# A helical minibinder against a Bacillota GntR-type protein

The target was an HTH gntR-type domain-containing protein from Bacillota, possibly a single domain of the full protein.

Target sequence: MEQKAALPVDKAYEYIKTRIMDGRFHPSQKLIENDLAQSIGASRNTIKKALLKLEQENLVILEPNKGAKIKAFELQEIKNYLEIREVLEGAILRRTAKTISTSDIKALEDLIEQMKEFAASNNLNGYSQCNQQFHEIIYRASENQEAVALVKQIKTQLQRLQLRTNLVPGRIEQSIQEHQQILAALKANDGSAAQKAVIAHITHLRETIDANYQQLI

Starting design: MEPLTIEELKEGLEEAKKTGDPKKLLEEFYESIYDYAKNGEFNKETAKEFVKIRRELIEIEEKQ

Modelled complex:
């Protein structure tokens, strides 16, 4: 009969994770267990459990008897992760372009139109959600879910940095054009073109981060 | 057709350096990555090897 009192742990976890993802908790920022317990209205043990879950997701580094520190990536680490994404997503898209369904292609078309609408209205959250859904459709269409899982691990770790690139002038317009190129290749069932388009997309993201690193951390 | 191993890709890279034509090997490179990932063989060590090979293939392609 013991019900999960998981609401306190889940609430603490979501409180902290949301602030990590939207940047209110900055990279390398230290989180003190007692301070979090007071802020959230939770026991210290509840905070420890929430921080352990976040560490398992590689979002924080636990510091025994102190709390945690927000995971921070150096520029070279970010570039290395993005290079790994280029090879994996290139391989995924090359194969997926040959088998993707007409209904998935239609859904991708609709998402690009929604991305344009959100961009025109400066709705960055809506834009980011459409971008995530666009890639999720492609990943679900892949016959290689092991490769997809690896890509998702990297994307989760870099998500807050990628979201901040939407604030770089010109990046959203460039990104929409990149998604249009990916869609065009998928509509043509052209594996080589899809591979090149997704690699260019990630390369441009890497270049944007490289040029703006100090402003994005 | 069987996807290439990393060792076979390295051999093909040496041939591509001599001919200056990386095009066919680039196609096989991505098929190899797909296969390694599918078989659970894409890990930290093999990822480093793939990234190095890719960098060299891009350099050959850029000389054109």
């Amino acid at each position: 009969m013991e019900q999960k009192a998981a609401l306190p742990v889940d609430k603490a976890y979501e409180y902290i994770k949301t602030r990590i993802m939207d940047g209110r908790f900055h990279p390398s920022q230290k989180l003190i267990e007692n301070d979090l317990a007071q802020s959230i209205g939770a026991s210290r043990n509840t905070i420890k459990k929430a921080l352990l879950k976040l560490e398992q997701e590689n979002l924080v580094i636990l510091e025994p008897n102190k709390g945690a520190k927000i995971k921070a990536f150096e520029l070279q680490e970010i570039k290395n992760y993005l290079e790994i994404r280029e090879v994996l997503e290139g391989a995924i898209l090359r194969r997926t372009a040959k088998t993707i369904s007409t209904s998935d292609i239609k859904a991708l078309e609709d998402l690009i139109e929604q991305m344009k609408e959100f961009a025109a209205s400066n709705n960055l959250n809506g834009y980011s959600q459409c971008n995530q859904q666009f890639h999720e459709i492609i990943y679900r269409a892949s016959e290689n879910q092991e490769a997809v899982a690896l890509v998702k691990q990297i994307k989760t770790q870099l998500q807050r940095l990628q979201l901040r690139t939407n604030l770089v002038p010109g990046r959203i317009e460039q990104s929409i054009q990149e998604h249009q190129q990916i869609l065009a290749a998928l509509k043509a069932n052209d594996g080589s073109a899809a591979q090149k388009a997704v690699i260019a997309h990630i390369t441009h993201l890497r270049e944007t981060i490289d040029a703006n690193y100090q402003q994005l951390i | 057709m069987e996807p290439l191993t990393i060792e076979e890709l390295k051999e093909g890279l040496e041939e591509a350096k001599k001919t200056g034509d990386p095009k066919k090997l680039l196609e096989e490179f991505y098929e190899s990555i797909y296969d390694y990932a599918k078989n659970g063989e894409f890990n930290k060590e093999t990822a480093k090897e793939f990234v190095k090979i890719r960098r060299e293939l891009i350099e050959i392609e850029e000389k054109q």

The 64-residue binder sat against a mostly helical surface. From its helix 2, F29, Y30, I33, Y34 and A37 covered a patch around target V87, A91 and A147, while E31 paired with target R94 and R95. Binder F42, in the following loop, lay against target I84, V87, L88 and L150. From helix 3, V51 touched target E83, and R54 and R55 formed salt bridges with target E86 and E83, respectively.

All structures and binding effects described here, however plausible, were computed rather than measured. Each mutant was made from the best design up to that point, called the parent sequence, and compared with it.

## Helix 2 and the surface around target V87

The first mutant carried F29I, replacing a helix 2 phenylalanine that rested on target V87. It was a much better predicted binder and became the parent sequence. I29 made no consistent contact with the target, so the contacts did not explain the gain.

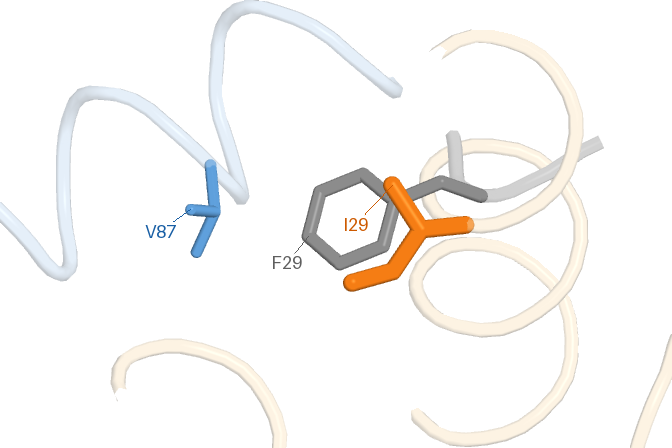
F29I beside target V87, with the old side chain in gray, the new one in orange and target residues in blue. Dashes in these pictures mark polar contacts in a single prediction; the text follows the consensus of the predictions, so the two can differ.

E27Y and E31Q were introduced together in helix 2, where E27 formed a salt bridge with target R94, and E31 with R94 and R95. The pair was predicted to be severely damaging, and the binder could not be placed reliably. Removing negative charge opposite the arginines was a likely cause, although this mutant could not separate the substitutions.

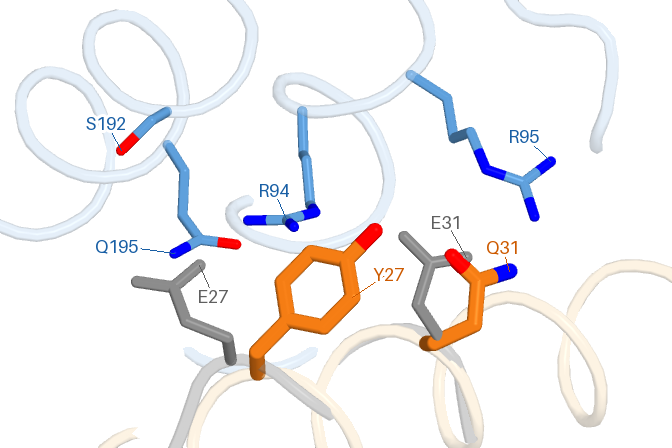
E27Y and E31Q laid onto the earlier design's pose, with target R94, R95, S192 and Q195.

Another mutant combined Y30H with R55K. Y30 lay across target V87, G90, A91, Q195 and I199, while R55 in helix 3 paired with target E83. The predicted effect was strongly negative, with no dependable binding mode. A smaller, more polar histidine may have suited the largely nonpolar patch poorly, but the lysine's share was not isolated here.

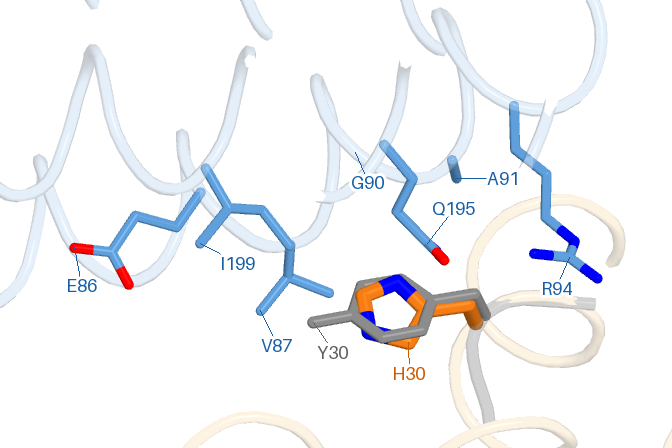
Y30H among target V87, G90, A91, Q195 and I199.

## The helix 3 arginines and other interface edges

A37I changed a helix 2 alanine in contact with target A147. It came with R54K, at the arginine that bridged to target E86 and leaned on V87. Together they were expected to hurt greatly, and the model settled on no convincing complex. Isoleucine might have crowded a close approach, or the shorter lysine might have reached E86 less well.

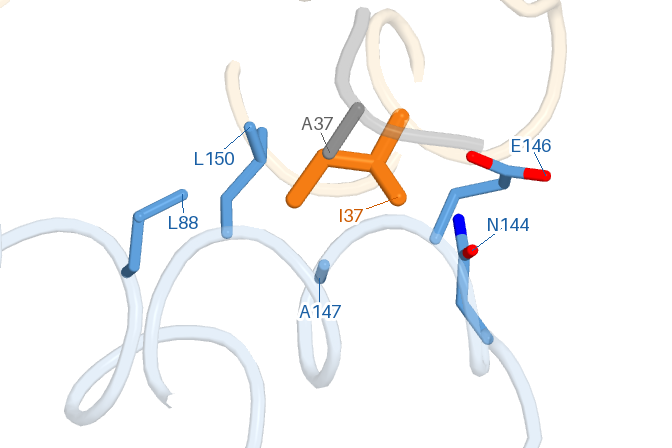
A37I near target L88, N144, E146, A147 and L150.

E27G and R55E altered the binder's salt-bridge partners for target R94 and E83, respectively. This mutant was a far poorer predicted binder whose position remained uncertain. Glycine tends to weaken a helix and offers no charge, while a glutamate at 55 would be expected to repel target E83. Either could have contributed.

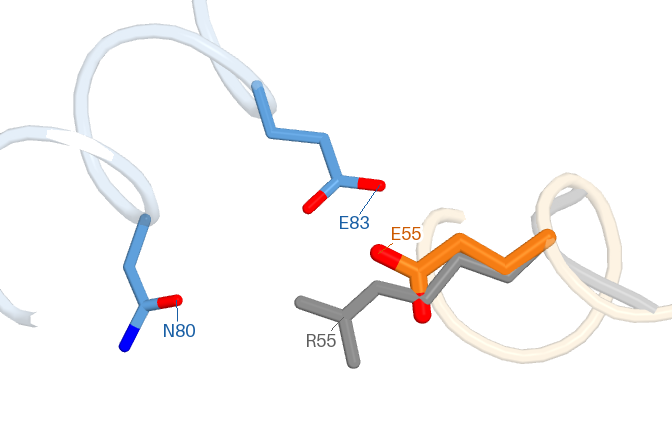
R55E laid onto the earlier design's pose, with target N80 and E83.

R54W, tested alone, put tryptophan in place of the arginine that engaged target E86 and V87. It was predicted to destabilize the complex severely, leaving no trustworthy pose. A bulky neutral ring presumably could not substitute for the charge pairing with E86.

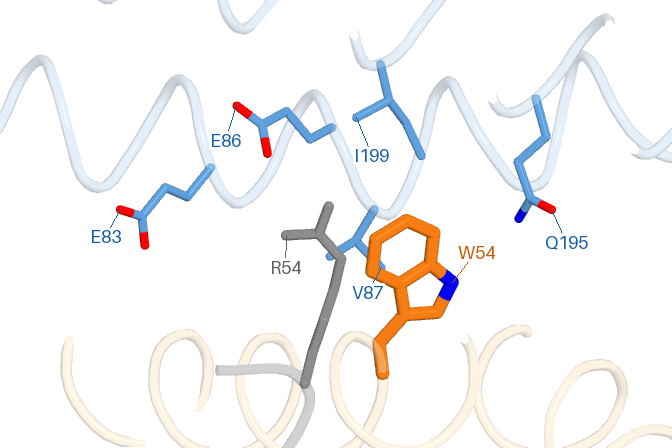
R54W with target E83, E86, V87, Q195 and I199.

R54E and R55E reversed the charges of both helix 3 arginines, which had paired with target E86 and E83. The predicted effect was heavily negative, and no reliable arrangement emerged. Acidic side chains would now have faced an acidic stretch of the target, probably turning attraction into repulsion.

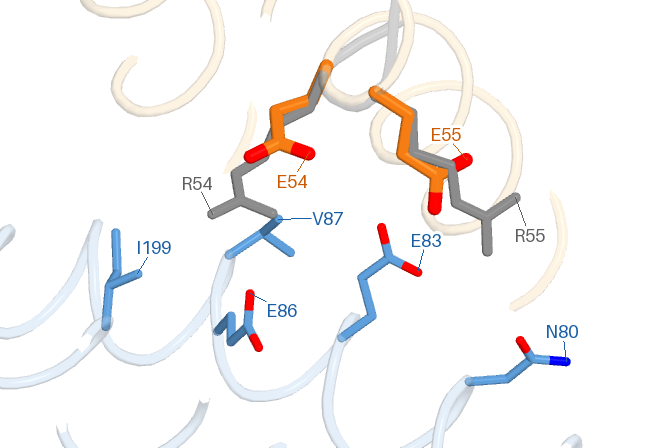
R54E and R55E laid onto the earlier design's pose, near target E83, E86 and V87.

E27S was paired with F42I. E27 bridged to target R94, and the loop residue F42 nestled against target I84, V87, L88 and L150. The combination was predicted to be highly damaging, and the binder shifted. S27 had no persistent partner, and I42 touched target Y81 instead. Binder I33 gained contact with target I84, and binder K44 with target E77 and Y81. Meanwhile binder Y30 left target Q195 and I199, and binder E31 lost target R94. Losing either the charge or the ring may have let the binder slide.

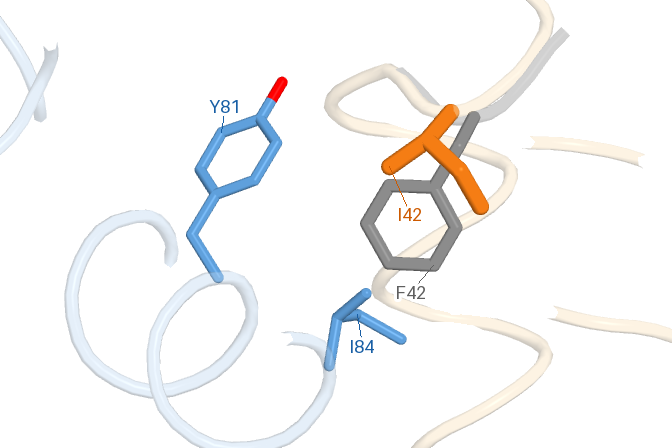
F42I with target Y81 and I84, the old binder laid onto the new pose.

The single substitution R55Y replaced the arginine that lay against target E83 and formed a salt bridge with it. The result was a much poorer predicted binder that could not be docked with confidence. Tyrosine lacks the positive charge that this site probably required.

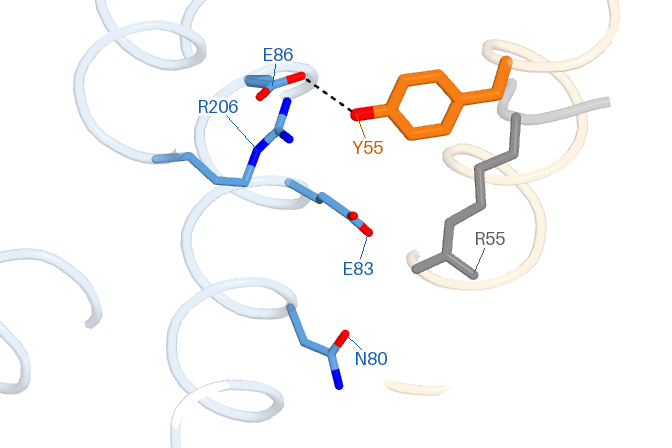
R55Y near target N80, E83, E86 and R206.

## The central face of helix 2

Y34L changed a tyrosine that contacted target A91, R95 and N144 and made a backbone hydrogen bond with N144. The substitution was expected to hurt, and the parent sequence stayed as it was. L34 kept all these contacts, but binder K38 no longer rested on target N144. The broader tyrosine may have filled this corner better and supported its neighbor.

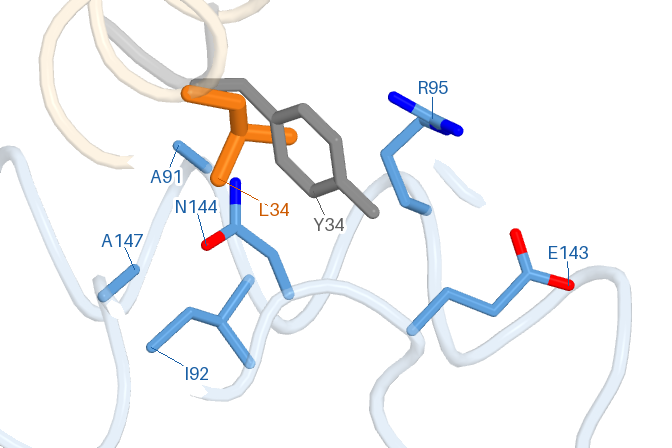
Y34L among target A91, R95, E143, N144 and A147.

Y30F and I33V each trimmed a helix 2 side chain. Y30 covered target V87, G90, A91, Q195 and I199, and I33 touched target V87, L88 and A91. The pair was predicted to stabilize the complex substantially, and both substitutions joined F29I in the parent sequence. F30 and V33 kept the same partners, while binder R54 lost its contact with target V87. Shedding a hydroxyl and a methyl group may have allowed a snugger nonpolar fit, but the contacts did not show this, and neither substitution could be credited alone.

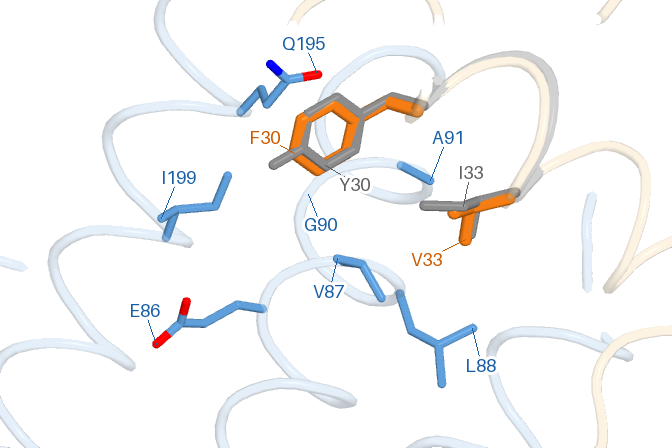
Y30F and I33V with target V87, L88, G90, A91, Q195 and I199.

E31S came together with K38R. E31 paired with target R94 and R95, while K38, further along helix 2, hydrogen-bonded to the backbone of target E143 and lay against N144. The predicted effect was negative. S31 only grazed R95, and R38 brought its positive charge near that same target arginine. Lost attraction and added repulsion were both plausible causes.

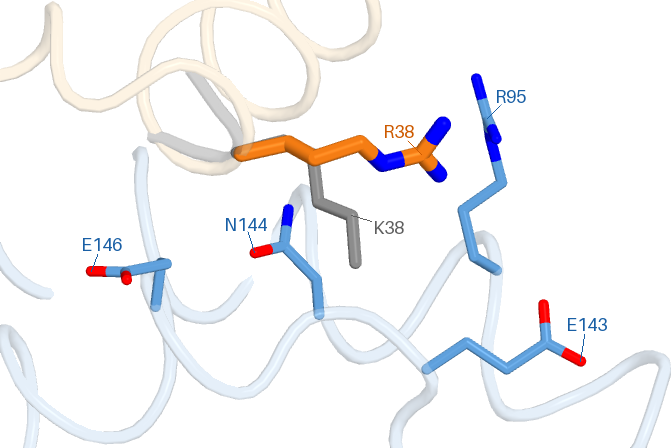
K38R near target R95, E143, N144 and E146.

## The salt bridges and the loop contact

R54Q and R55K changed the helix 3 partners of target E86 and E83. This mutant was predicted to be very damaging. K55 preserved the salt bridge to E83, whereas Q54 merely touched target V87. Binder K38 also lost its packing against target N144, and binder F42 against target V87. The missing bridge to E86 was the likelier cause.

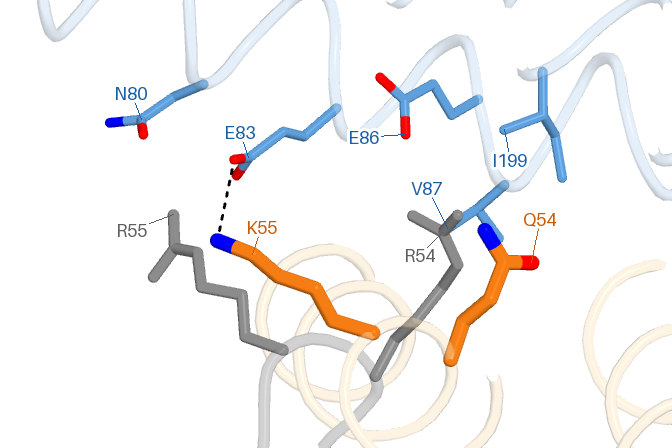
R54Q and R55K with target E83, E86 and V87.

E31Q was then tested alone, at the glutamate that bridged to target R94 and R95. It was expected to hurt badly. Q31 held no lasting contact with the target, and since glutamine is close to glutamate in size, the lost charge was the probable reason. The contacts did not explain why the mutant containing E31S had suffered less.

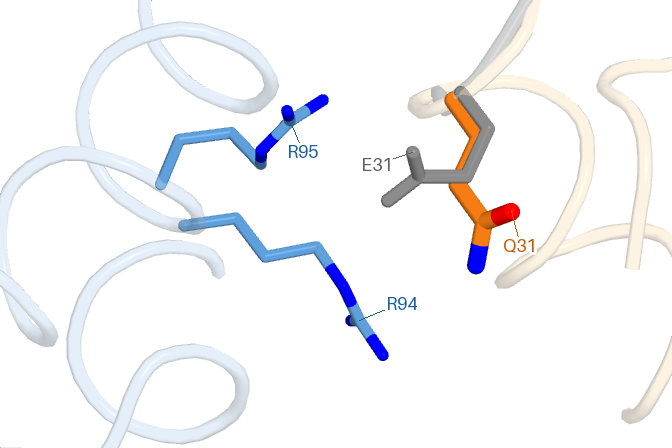
E31Q opposite target R94 and R95.

F42Y added a hydroxyl to the loop phenylalanine that sat against target I84, V87, L88 and L150. The mutant was a far poorer predicted binder. Y42 kept L88 and L150 but lost I84 and V87, suggesting that the hydroxyl displaced the ring within this hydrophobic site.

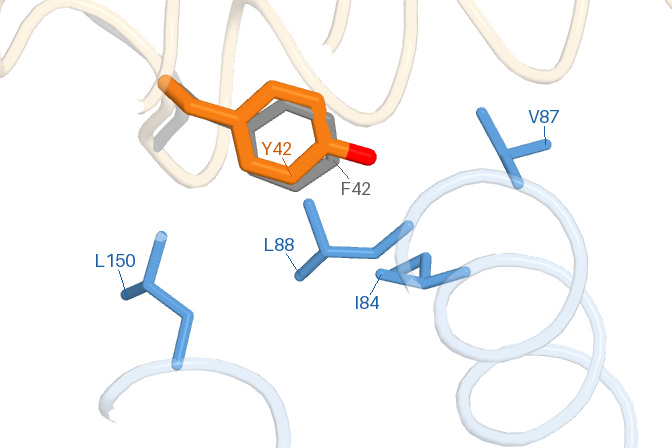
F42Y with target I84, V87, L88 and L150.

R55K on its own exchanged the arginine paired with target E83 for a lysine. It was predicted to be tolerated, with essentially no change, and the parent sequence kept R55. K55 lay against E83 and maintained the salt bridge, so either positive side chain appeared sufficient. This pointed toward Y30H and R54Q as the harmful substitutions in the earlier pairs, although Y30H had been tested on an older parent sequence.

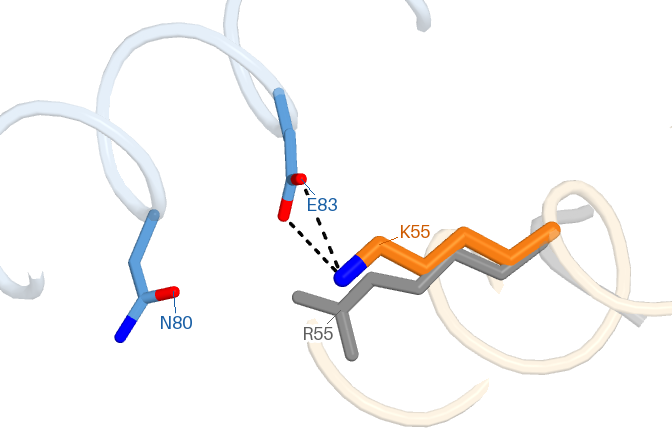
R55K beside target N80 and E83.

E31D and F42L shortened the glutamate facing target R94 and R95 and replaced the ring that contacted target I84, V87, L88 and L150. They were predicted to destabilize the complex greatly. D31 retained its salt bridges, but L42 reached only L88 and L150, and binder K38 lost its packing against target N144. Incomplete filling of the hydrophobic site was the more likely explanation, though neither substitution was tested alone.

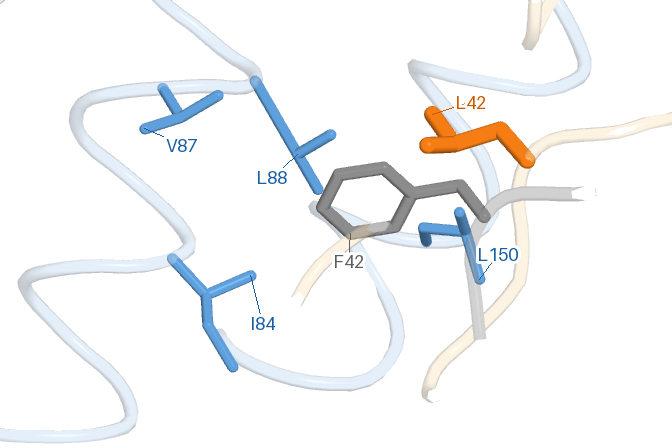
F42L with target I84, V87, L88 and L150.

## What the target favored

The best design carried F29I, Y30F and I33V. It was a far better predicted binder than the starting design, and its interface was modelled with confidence.

Final design: MEPLTIEELKEGLEEAKKTGDPKKLLEEIFESVYDYAKNGEFNKETAKEFVKIRRELIEIEEKQ

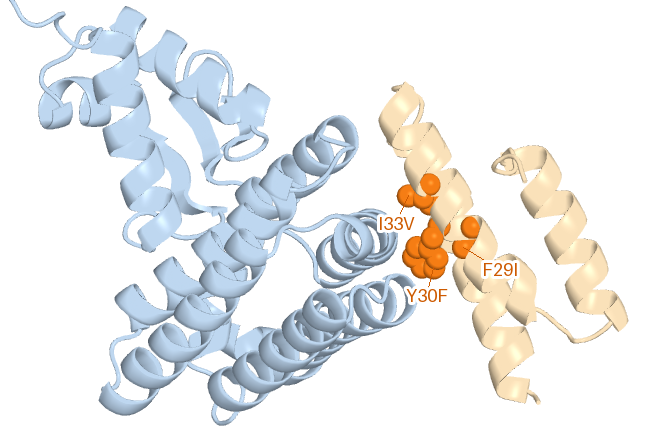
The final complex, with the target in pale blue, the binder in pale orange and side chains that differ from the start as orange spheres.

The predictions favored a nonpolar center over target I84, V87, L88, A91 and L150. Binder F30 and V33, adopted together, covered the surface around V87 and A91. Phenylalanine was preferred at binder position 42, where every replacement tried lost contact with target I84 and V87. Tyrosine did better than leucine at 34, and isoleucine better than phenylalanine at 29, despite making no steady contact.

Around this center, the predictions favored complementary charges: an acidic residue at binder position 31 opposite target R94 and R95, arginine at 54 opposite target E86, and arginine or lysine at 55 opposite target E83. Binder E27, A37 and K38 were changed only in pairs, so the case for keeping them was less direct. The changes to avoid were neutralizing or reversing the charges at 31, 54 and 55, placing a polar group or a smaller side chain at 42, and probably putting histidine at 30.